# Substitutions in a minibinder against a bacterial peptidyl-prolyl cis-trans isomerase

The target was a bacterial peptidyl-prolyl cis-trans isomerase.

Target sequence: MKCIITTEGFGDMVFELYPGLAPVTVKNFVDMVNSGFYNGLAWCRIVKDYVIQAGSPDNDIMTDSEWHIKGEFAENGVPNPIPHKRGALSMARDDAYDTAGTQFFVVHKDAHKLDGRYAAFGQLVSGFEVLDRIADLPTHGPESWNKPLEMPVMTSIRIEMEE

Starting binder sequence: SLQDYKFEDVSKVTDDTLQEMIESGAFPDFSAFAAMEDDEDEENASPEVKERRMKRKVKYVREKLEKIQELAEQQ

Predicted complex (target, then binder):
């Protein structure tokens, strides 16, 4: 199961998804992708050498979703062996373990401090240069939660079944 | 979680009150939040780093509560 994220002016990032390792997370993400929820949303927080983040319906990281899913990670009692290495696809959440909904992030540089604390559910397999170019974009800095000066738009996200 | 807190007017809540709530554990997994990208562990942080981290936590909590209030008022 693959996910392709097309970012306007940057290109495609292709991820392998792991429904067997994070089933609740992958189902929630795939349902949002297939409904068109993410199309036209932007990478709204960019932290070079750490993560890039998207999936907020108004491109504001403070916006919570109307629903939450079970946090599929070890600190919440759910085994998840997917490491937060470069290219990992994972769910953002708030202060509680079961607060993920719509927002997700891609790991720019290895961030294993997140292992067992966030629900990784995929891995970048193509488009590492696209990830790097997005991560290099100028931001308003940490006082504005690293909001990009001009937020790059995800014009489409789609799921491809390999068989 | 932050979603469970309902203030009549968040602008009247002081930063000292928010800091006391954080210090009392009102937000149990706040230090693990991915938005806090500081690389030093909390135990070994200098007093200046600890103060900066607390101010950033207070700022995050305030902005989150303000957003929750804003969305509730649009209903």

All structures and binding effects here were model predictions, and experiments might show something different.

## Design 1

With A32L, A34D, M36S and R56L, the starting design became a stronger predicted binder, and this variant became the parent. In the binder's loop, A32 had offered only a backbone hydrogen bond to target Y118. L32 added backbone bonds to target R45 and Y50 and nestled against V51, A92, F105 and Y118, suggesting that it filled a hydrophobic pocket.

D34 and S36 lost their predecessors' contacts, and binder E37 lost its salt bridge to target R45. On helix 2, L56 gave up a hydrogen bond to target P142 but lay against P142, E143 and W145. No substitution was tested alone.

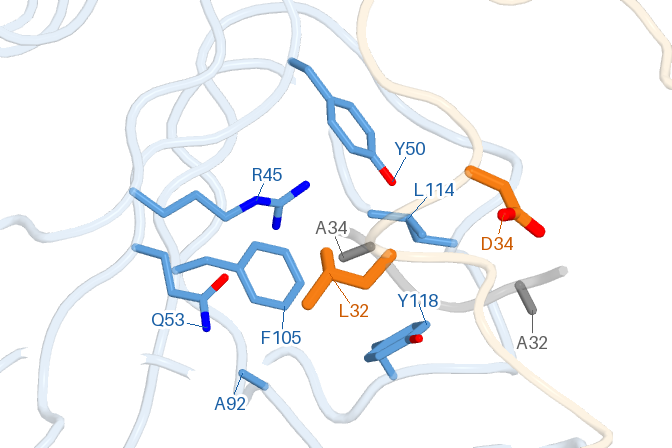
A32L and A34D near target R45, Y50, F105 and Y118, with the old binder laid onto the new pose (old side chains gray, new ones orange, target residues blue). In every panel, a dashed line is a polar contact in that particular model; the text follows the consensus of the predictions, so the two can differ.

## Design 2

In the presence of E37D and K64R, predicted binding appeared diminished, so the parent was kept. Loop position 37 had no stable contact either way. On helix 2, R64 preserved lysine's bonds to target M62 and D94 and added a salt bridge to target D64, though it no longer packed against D94. These contacts did not clearly explain the decline.

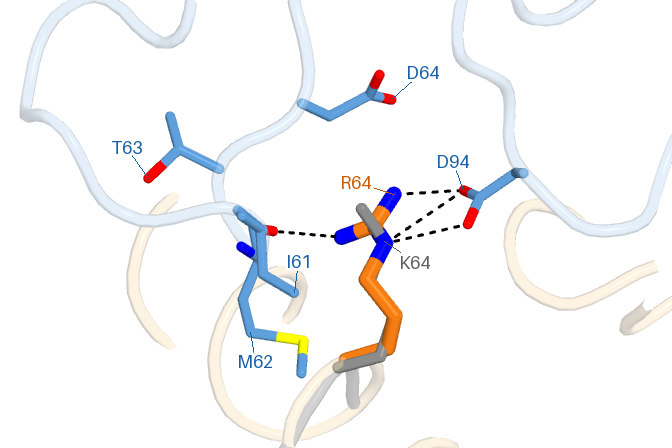
K64R beside target M62, D64 and D94.

## Design 3

For the F7P, F33I and E63D variant, computed binding strength grew, and it became the parent. Loop residue 33 moved from target R45 and I61 to W145. The shorter D63 on helix 2 stopped packing against target W145 but kept its hydrogen bond there, perhaps leaving room for the isoleucine. Position 7 made no lasting contact.

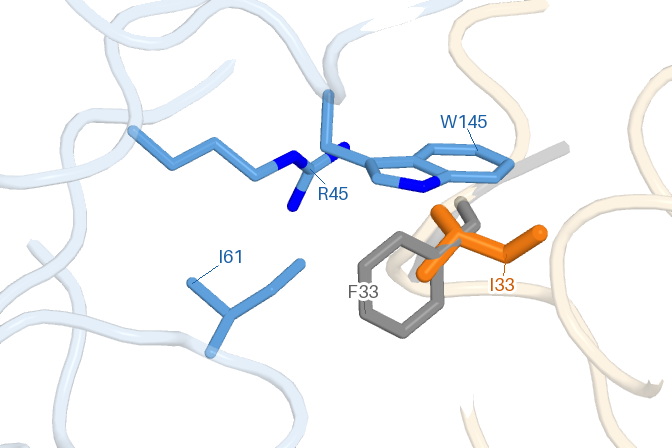
F33I among target R45, I61 and W145.

## Design 4

The L2K, D34W and L56F variant was predicted to bind far less avidly than the parent and was dropped. K2 lost leucine's hold on target D95. W34 exchanged backbone bonds to target Y50 and K113 for packing against R45, I61 and W145, while F56 also reached that tryptophan. The pose shifted, possibly to accommodate the bulky rings.

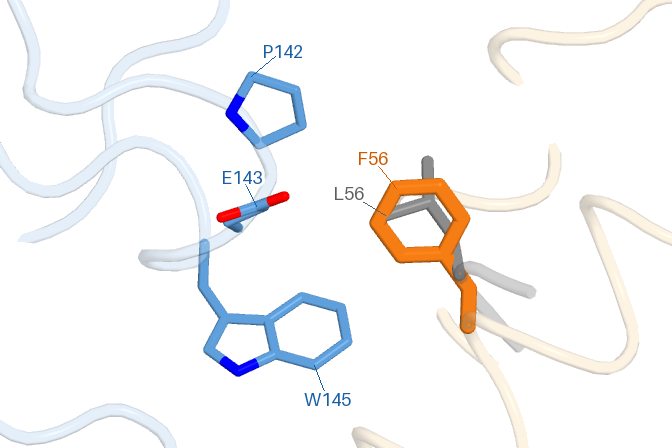
L56F beside target P142, E143 and W145.

## Design 5

Together, L32Y, L56Y, Y60V and K67N were predicted to be strongly affinity-reducing, and the parent stayed. The binder could not be placed reliably, so its new contacts were unknown. In the parent, L32 had occupied the pocket, Y60 had covered target M62 and W145, and K67 had paired with target D58 and D60. Disturbing any of these could have mattered.

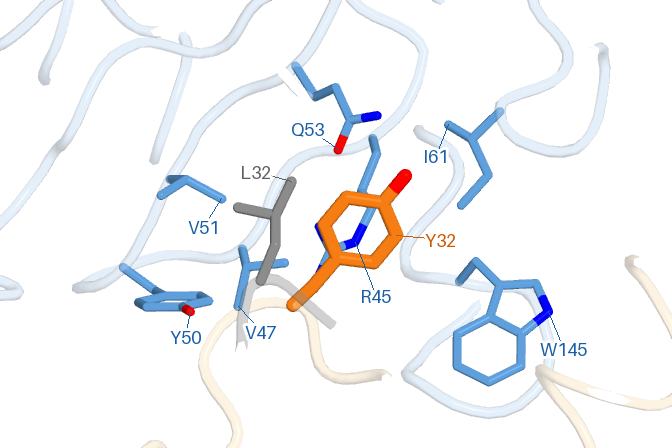
L32Y laid onto the parent's pose, near target R45, Y50, V51 and Q53.

## Design 6

The variant carrying F27Y, P28N, K59I and K64Y was a much weaker predicted binder and was discarded. In a shifted pose, loop residues Y27 and N28 only grazed target D95. On helix 2, I59 lost target E143 and W145, while Y64 lacked the charge to pair with target D94 and scarcely reached M62.

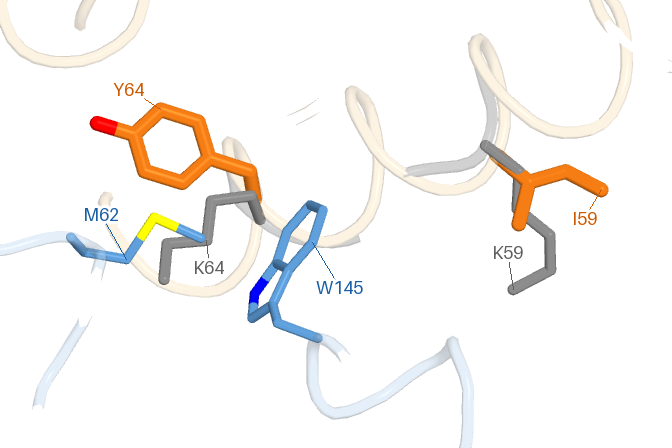
K64Y and K59I near target M62 and W145, with the old binder laid onto the new pose.

## Design 7

With S11A, S24A, A35Y and A72K, modelled binding appeared essentially unaffected, and the parent was retained. Positions 11, 24 and 72 formed no stable contacts. In the loop, Y35 added target V47 to alanine's contact with Y50, but the extra packing brought no evident benefit.

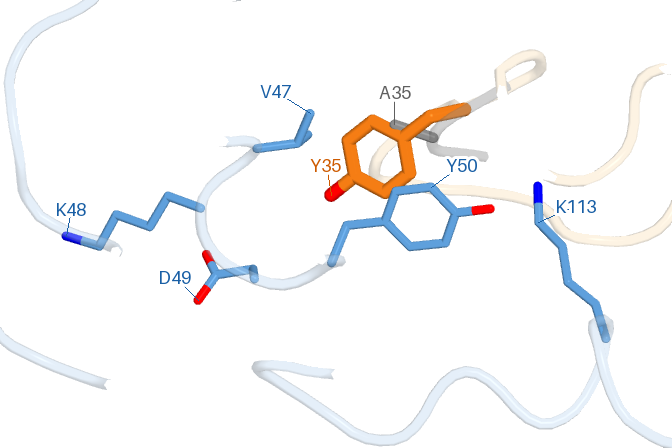
A35Y beside target V47 and Y50.

## Design 8

For the L32F and K50Q variant, predicted binding strength shrank, so neither was kept. F32 rested against target R45 alone, losing leucine's pocket contacts and backbone hydrogen bonds. Because binder position 50 did not engage the target, a poor fit of the rigid ring was the likelier cause.

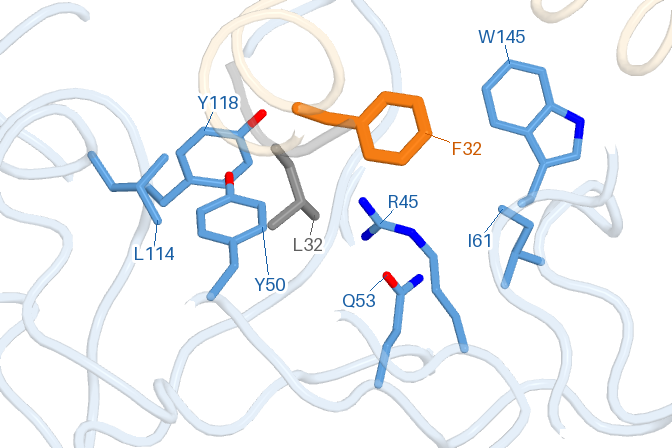
L32F near target R45, Y50 and Y118.

## Design 9

The A35M, K59I and K64F variant was expected to bind less avidly than the parent and was set aside. M35 lost contact with target Y50. I59 and F64 still packed against the target, but lost the lysines' hydrogen bonds to the backbone of target E143 and M62, along with the D94 salt bridge. Hydrophobic contact may have been a poor substitute.

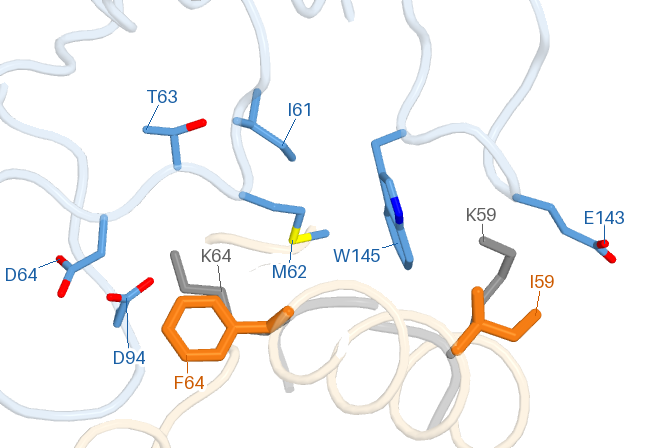
K64F and K59I near target M62, D94, E143 and W145.

## Design 10

The set Q3Y, L32I, A35E and V49E was computed to be affinity-reducing and was not adopted. Near the binder's N-terminus, Y3 gained contacts with target D64 and H68. E35 moved from target Y50 to V47, and E49 made no stable contact. I32 lost target Y50, V51 and A92, suggesting that branching close to the backbone suited the pocket less well.

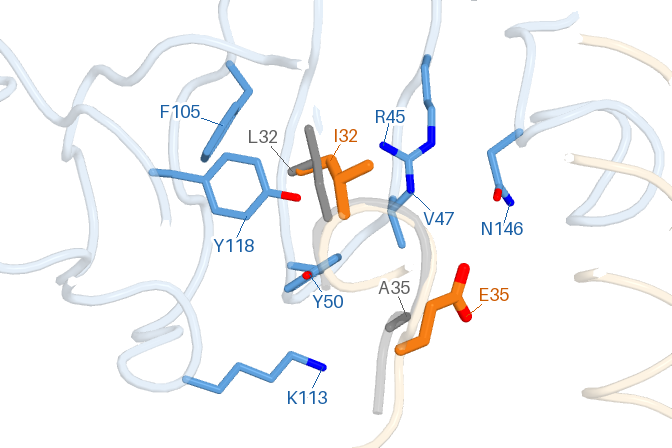
L32I and A35E near target V47, Y50, F105 and Y118.

## Design 11

Q3H, I33W and K64V gave a far weaker predicted binder, leaving the parent in place. No dependable structure emerged to explain why. The replaced Q3 and K64 had both bonded to target D94, and I33 had leaned on target W145.

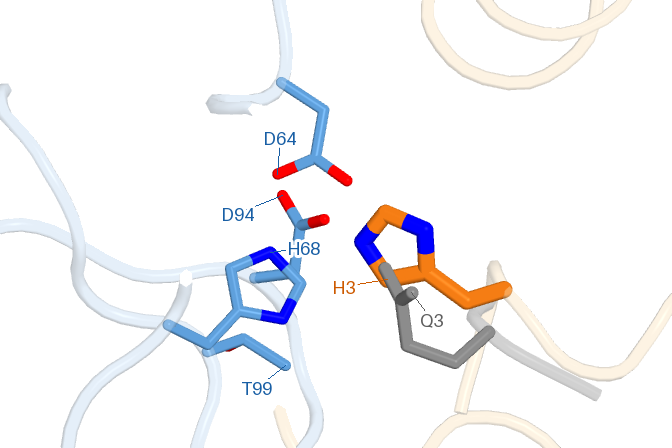
Q3H laid onto the parent's pose, near target D64, H68, D94 and T99.

## Design 12

In the presence of S1W, Q3D, S31E and A35Q, predicted binding appeared diminished, and the parent stood. In the loop, E31 formed a salt bridge with target R117 but lost the backbone bond to K113, while Q35 bonded to target N146. W1 merely brushed target D95, and binder L2 and D3 lost their contacts, perhaps because the new aspartate was repelled by target D94 and D95.

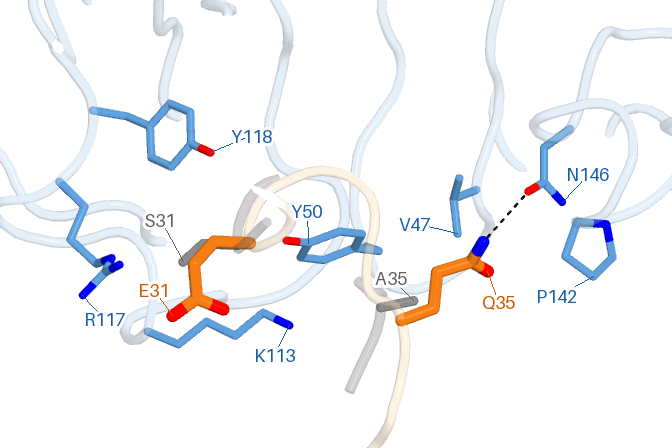
S31E and A35Q near target V47, K113, R117 and N146.

## Design 13

For the Q3E, L32I, K59N and K64D variant, computed binding strength shrank sharply, and it was rejected. Its placement was too uncertain to assign contacts. Binder positions 3 and 64 had both bonded to target D94, so acids there plausibly introduced repulsion.

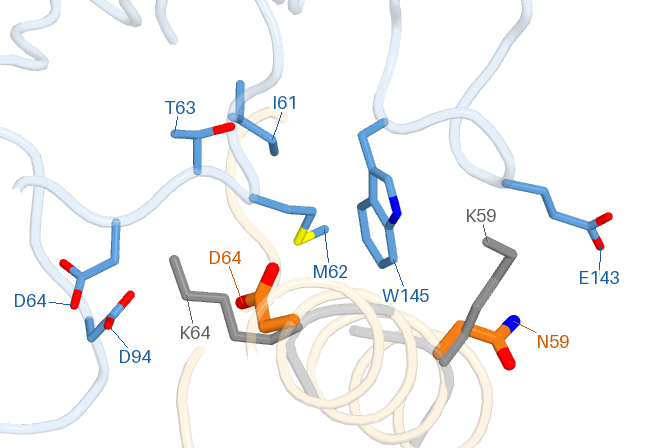
K64D and K59N laid onto the parent's pose, near target M62, D94 and E143.

## Design 14

The A26Y, L32Y and K59M variant was predicted to bind less avidly than the parent, which remained. Y26, like alanine, hardly reached target D95. Y32 entered the pocket and hydrogen-bonded to target R45 and Q53, but lost V51. On helix 2, M59 lost the hydrogen bond to target E143, and binder L56 came away from the target. The new polar contacts apparently did not compensate.

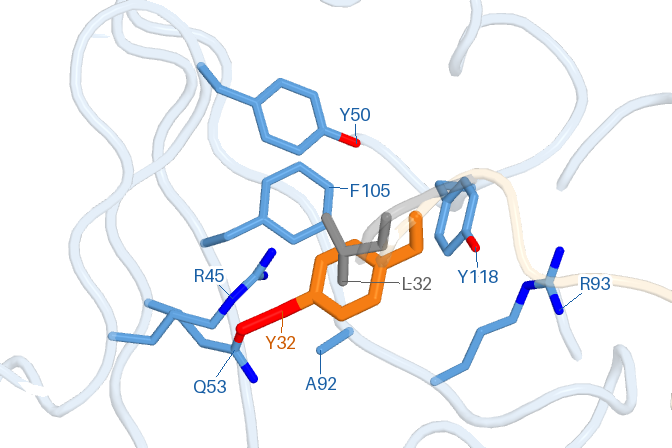
L32Y among target R45, Q53, A92, F105 and Y118.

## Design 15

The pair L32E and S36E was modelled as affinity-reducing and was not kept. E32 formed a salt bridge with target R45 but gave up packing against V51, A92, F105 and Y118, consistent with a charge avoiding a hydrophobic pocket. E36 traded a backbone bond to target K113 for contacts with V47, Y50 and N146.

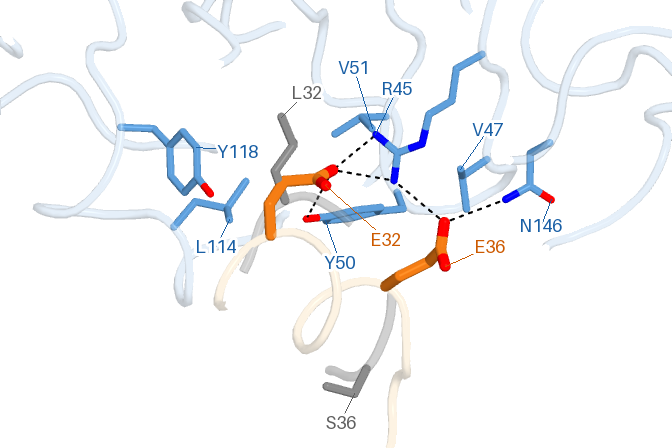
L32E and S36E near target R45, V47, Y50 and N146.

## Design 16

D34E, D38T, K59R and D63Q gave a binder predicted to be about as effective as the parent, which was retained. E34 kept the backbone bonds to target Y50 and K113, and T38 only skimmed the latter. Q63 preserved contacts with target M62 and W145, suggesting that this position needed no charge. R59 still lay against target E143 and W145, so lysine's hydrogen bond seemed dispensable here.

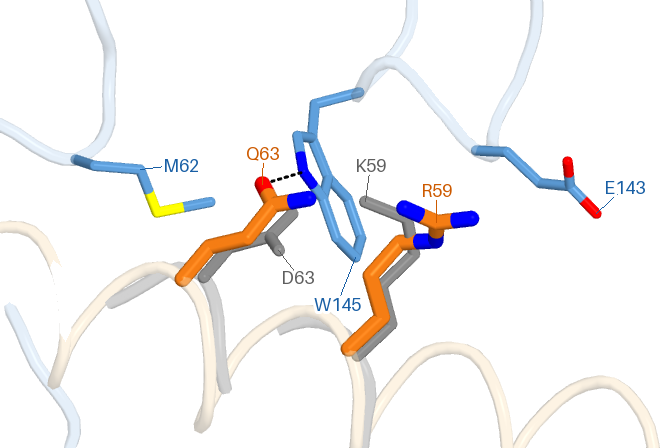
K59R and D63Q beside target M62, E143 and W145.

## Design 17

With E8K and R52E, predicted binding appeared largely unaffected, and the parent stayed. Neither position had a stable target contact before or after its charge reversal. Binder L56 lost its packing against target P142 and E143, which suggested that this contact contributed little.

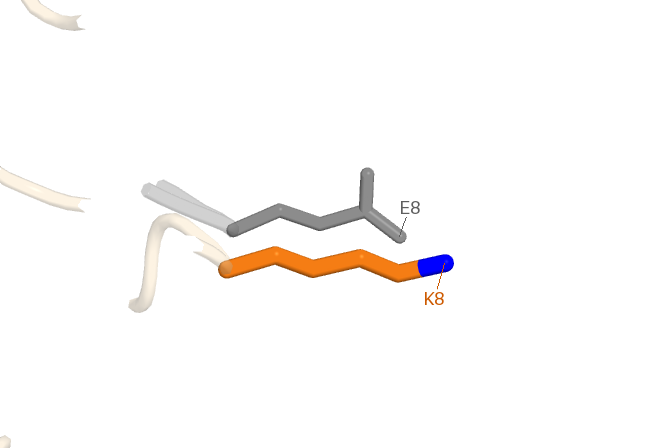
E8K, with no target residue close enough to be drawn.

## Design 18

For the A45L and K57R variant, predicted binding strength grew, making it the new parent. Neither loop position 45 nor helix 2 position 57 engaged the target steadily, before or after. The contacts did not explain the gain, although an effect on the binder's own fold was possible.

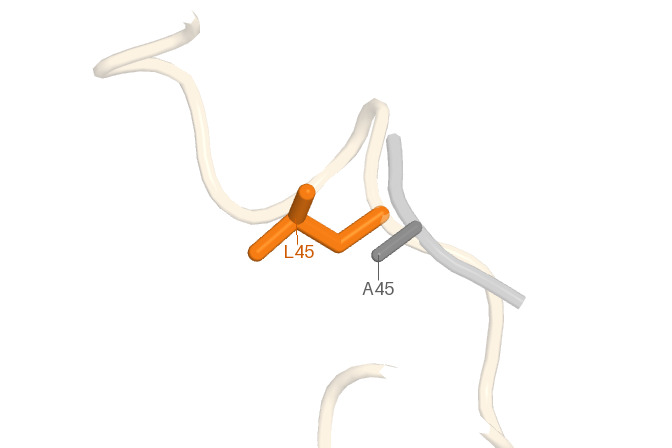
A45L, with no target residue near enough to be shown.

## Design 19

The S31F and L32Y variant was expected to bind less avidly than the parent and was dropped. F31 lay against target R93 and Y118 but lost serine's hydrogen bonds to Y50, K113 and R117. Y32 made only glancing contact with target R45. The adjacent rings probably kept the loop from seating.

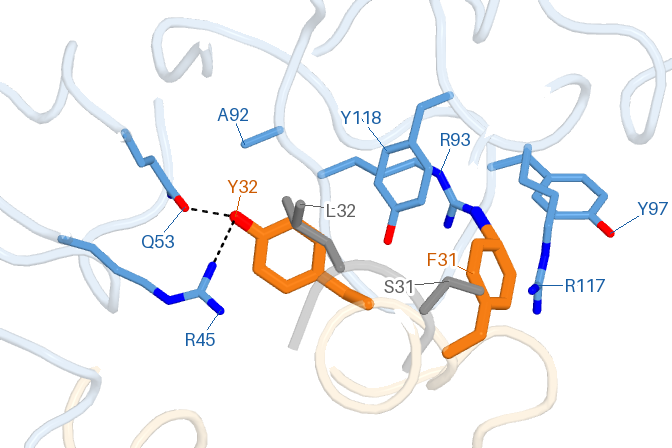
L32Y and S31F near target R45, R93, R117 and Y118.

## The final design and what the predictions favored

Design 18 was the best overall, with far stronger predicted binding than the start and a confidently modelled interface. It carried F7P, A32L, F33I, A34D, M36S, A45L, R56L, K57R and E63D.

Final binder sequence: SLQDYKPEDVSKVTDDTLQEMIESGAFPDFSLIDASEDDEDEENLSPEVKERRMKLRVKYVRDKLEKIQELAEQQ

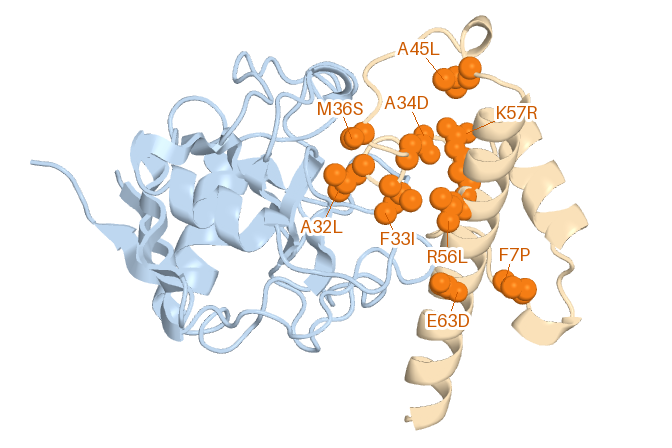
The final complex, with the target pale blue, the binder pale orange and side chains that differ from the start as orange spheres.

Because substitutions always came in groups, preferences at single positions remained inferences. The predictions favored leucine at binder position 32, with its side chain against target V51, A92, F105 and Y118 and its backbone bonded to R45, Y50 and Y118. It was flanked by a small, hydrogen-bonding S31 and an aliphatic I33 against target W145. Binder L2, Q3, F27 and P28 covered the region around target D94 and D95.

On helix 2, the favored designs placed an aromatic Y60 and a hydrogen-bond acceptor at position 63 against target M62 and W145. They also kept basic side chains facing acidic ones: lysine or arginine at 59 by target E143, lysine at 64 by target D94, and lysine at 67 by target D58 and D60. The predictions argued against aromatic, acidic or beta-branched residues at binder position 32, larger residues at 31, tryptophan at 33 or 34, acids at 3, and replacing K64, even with arginine.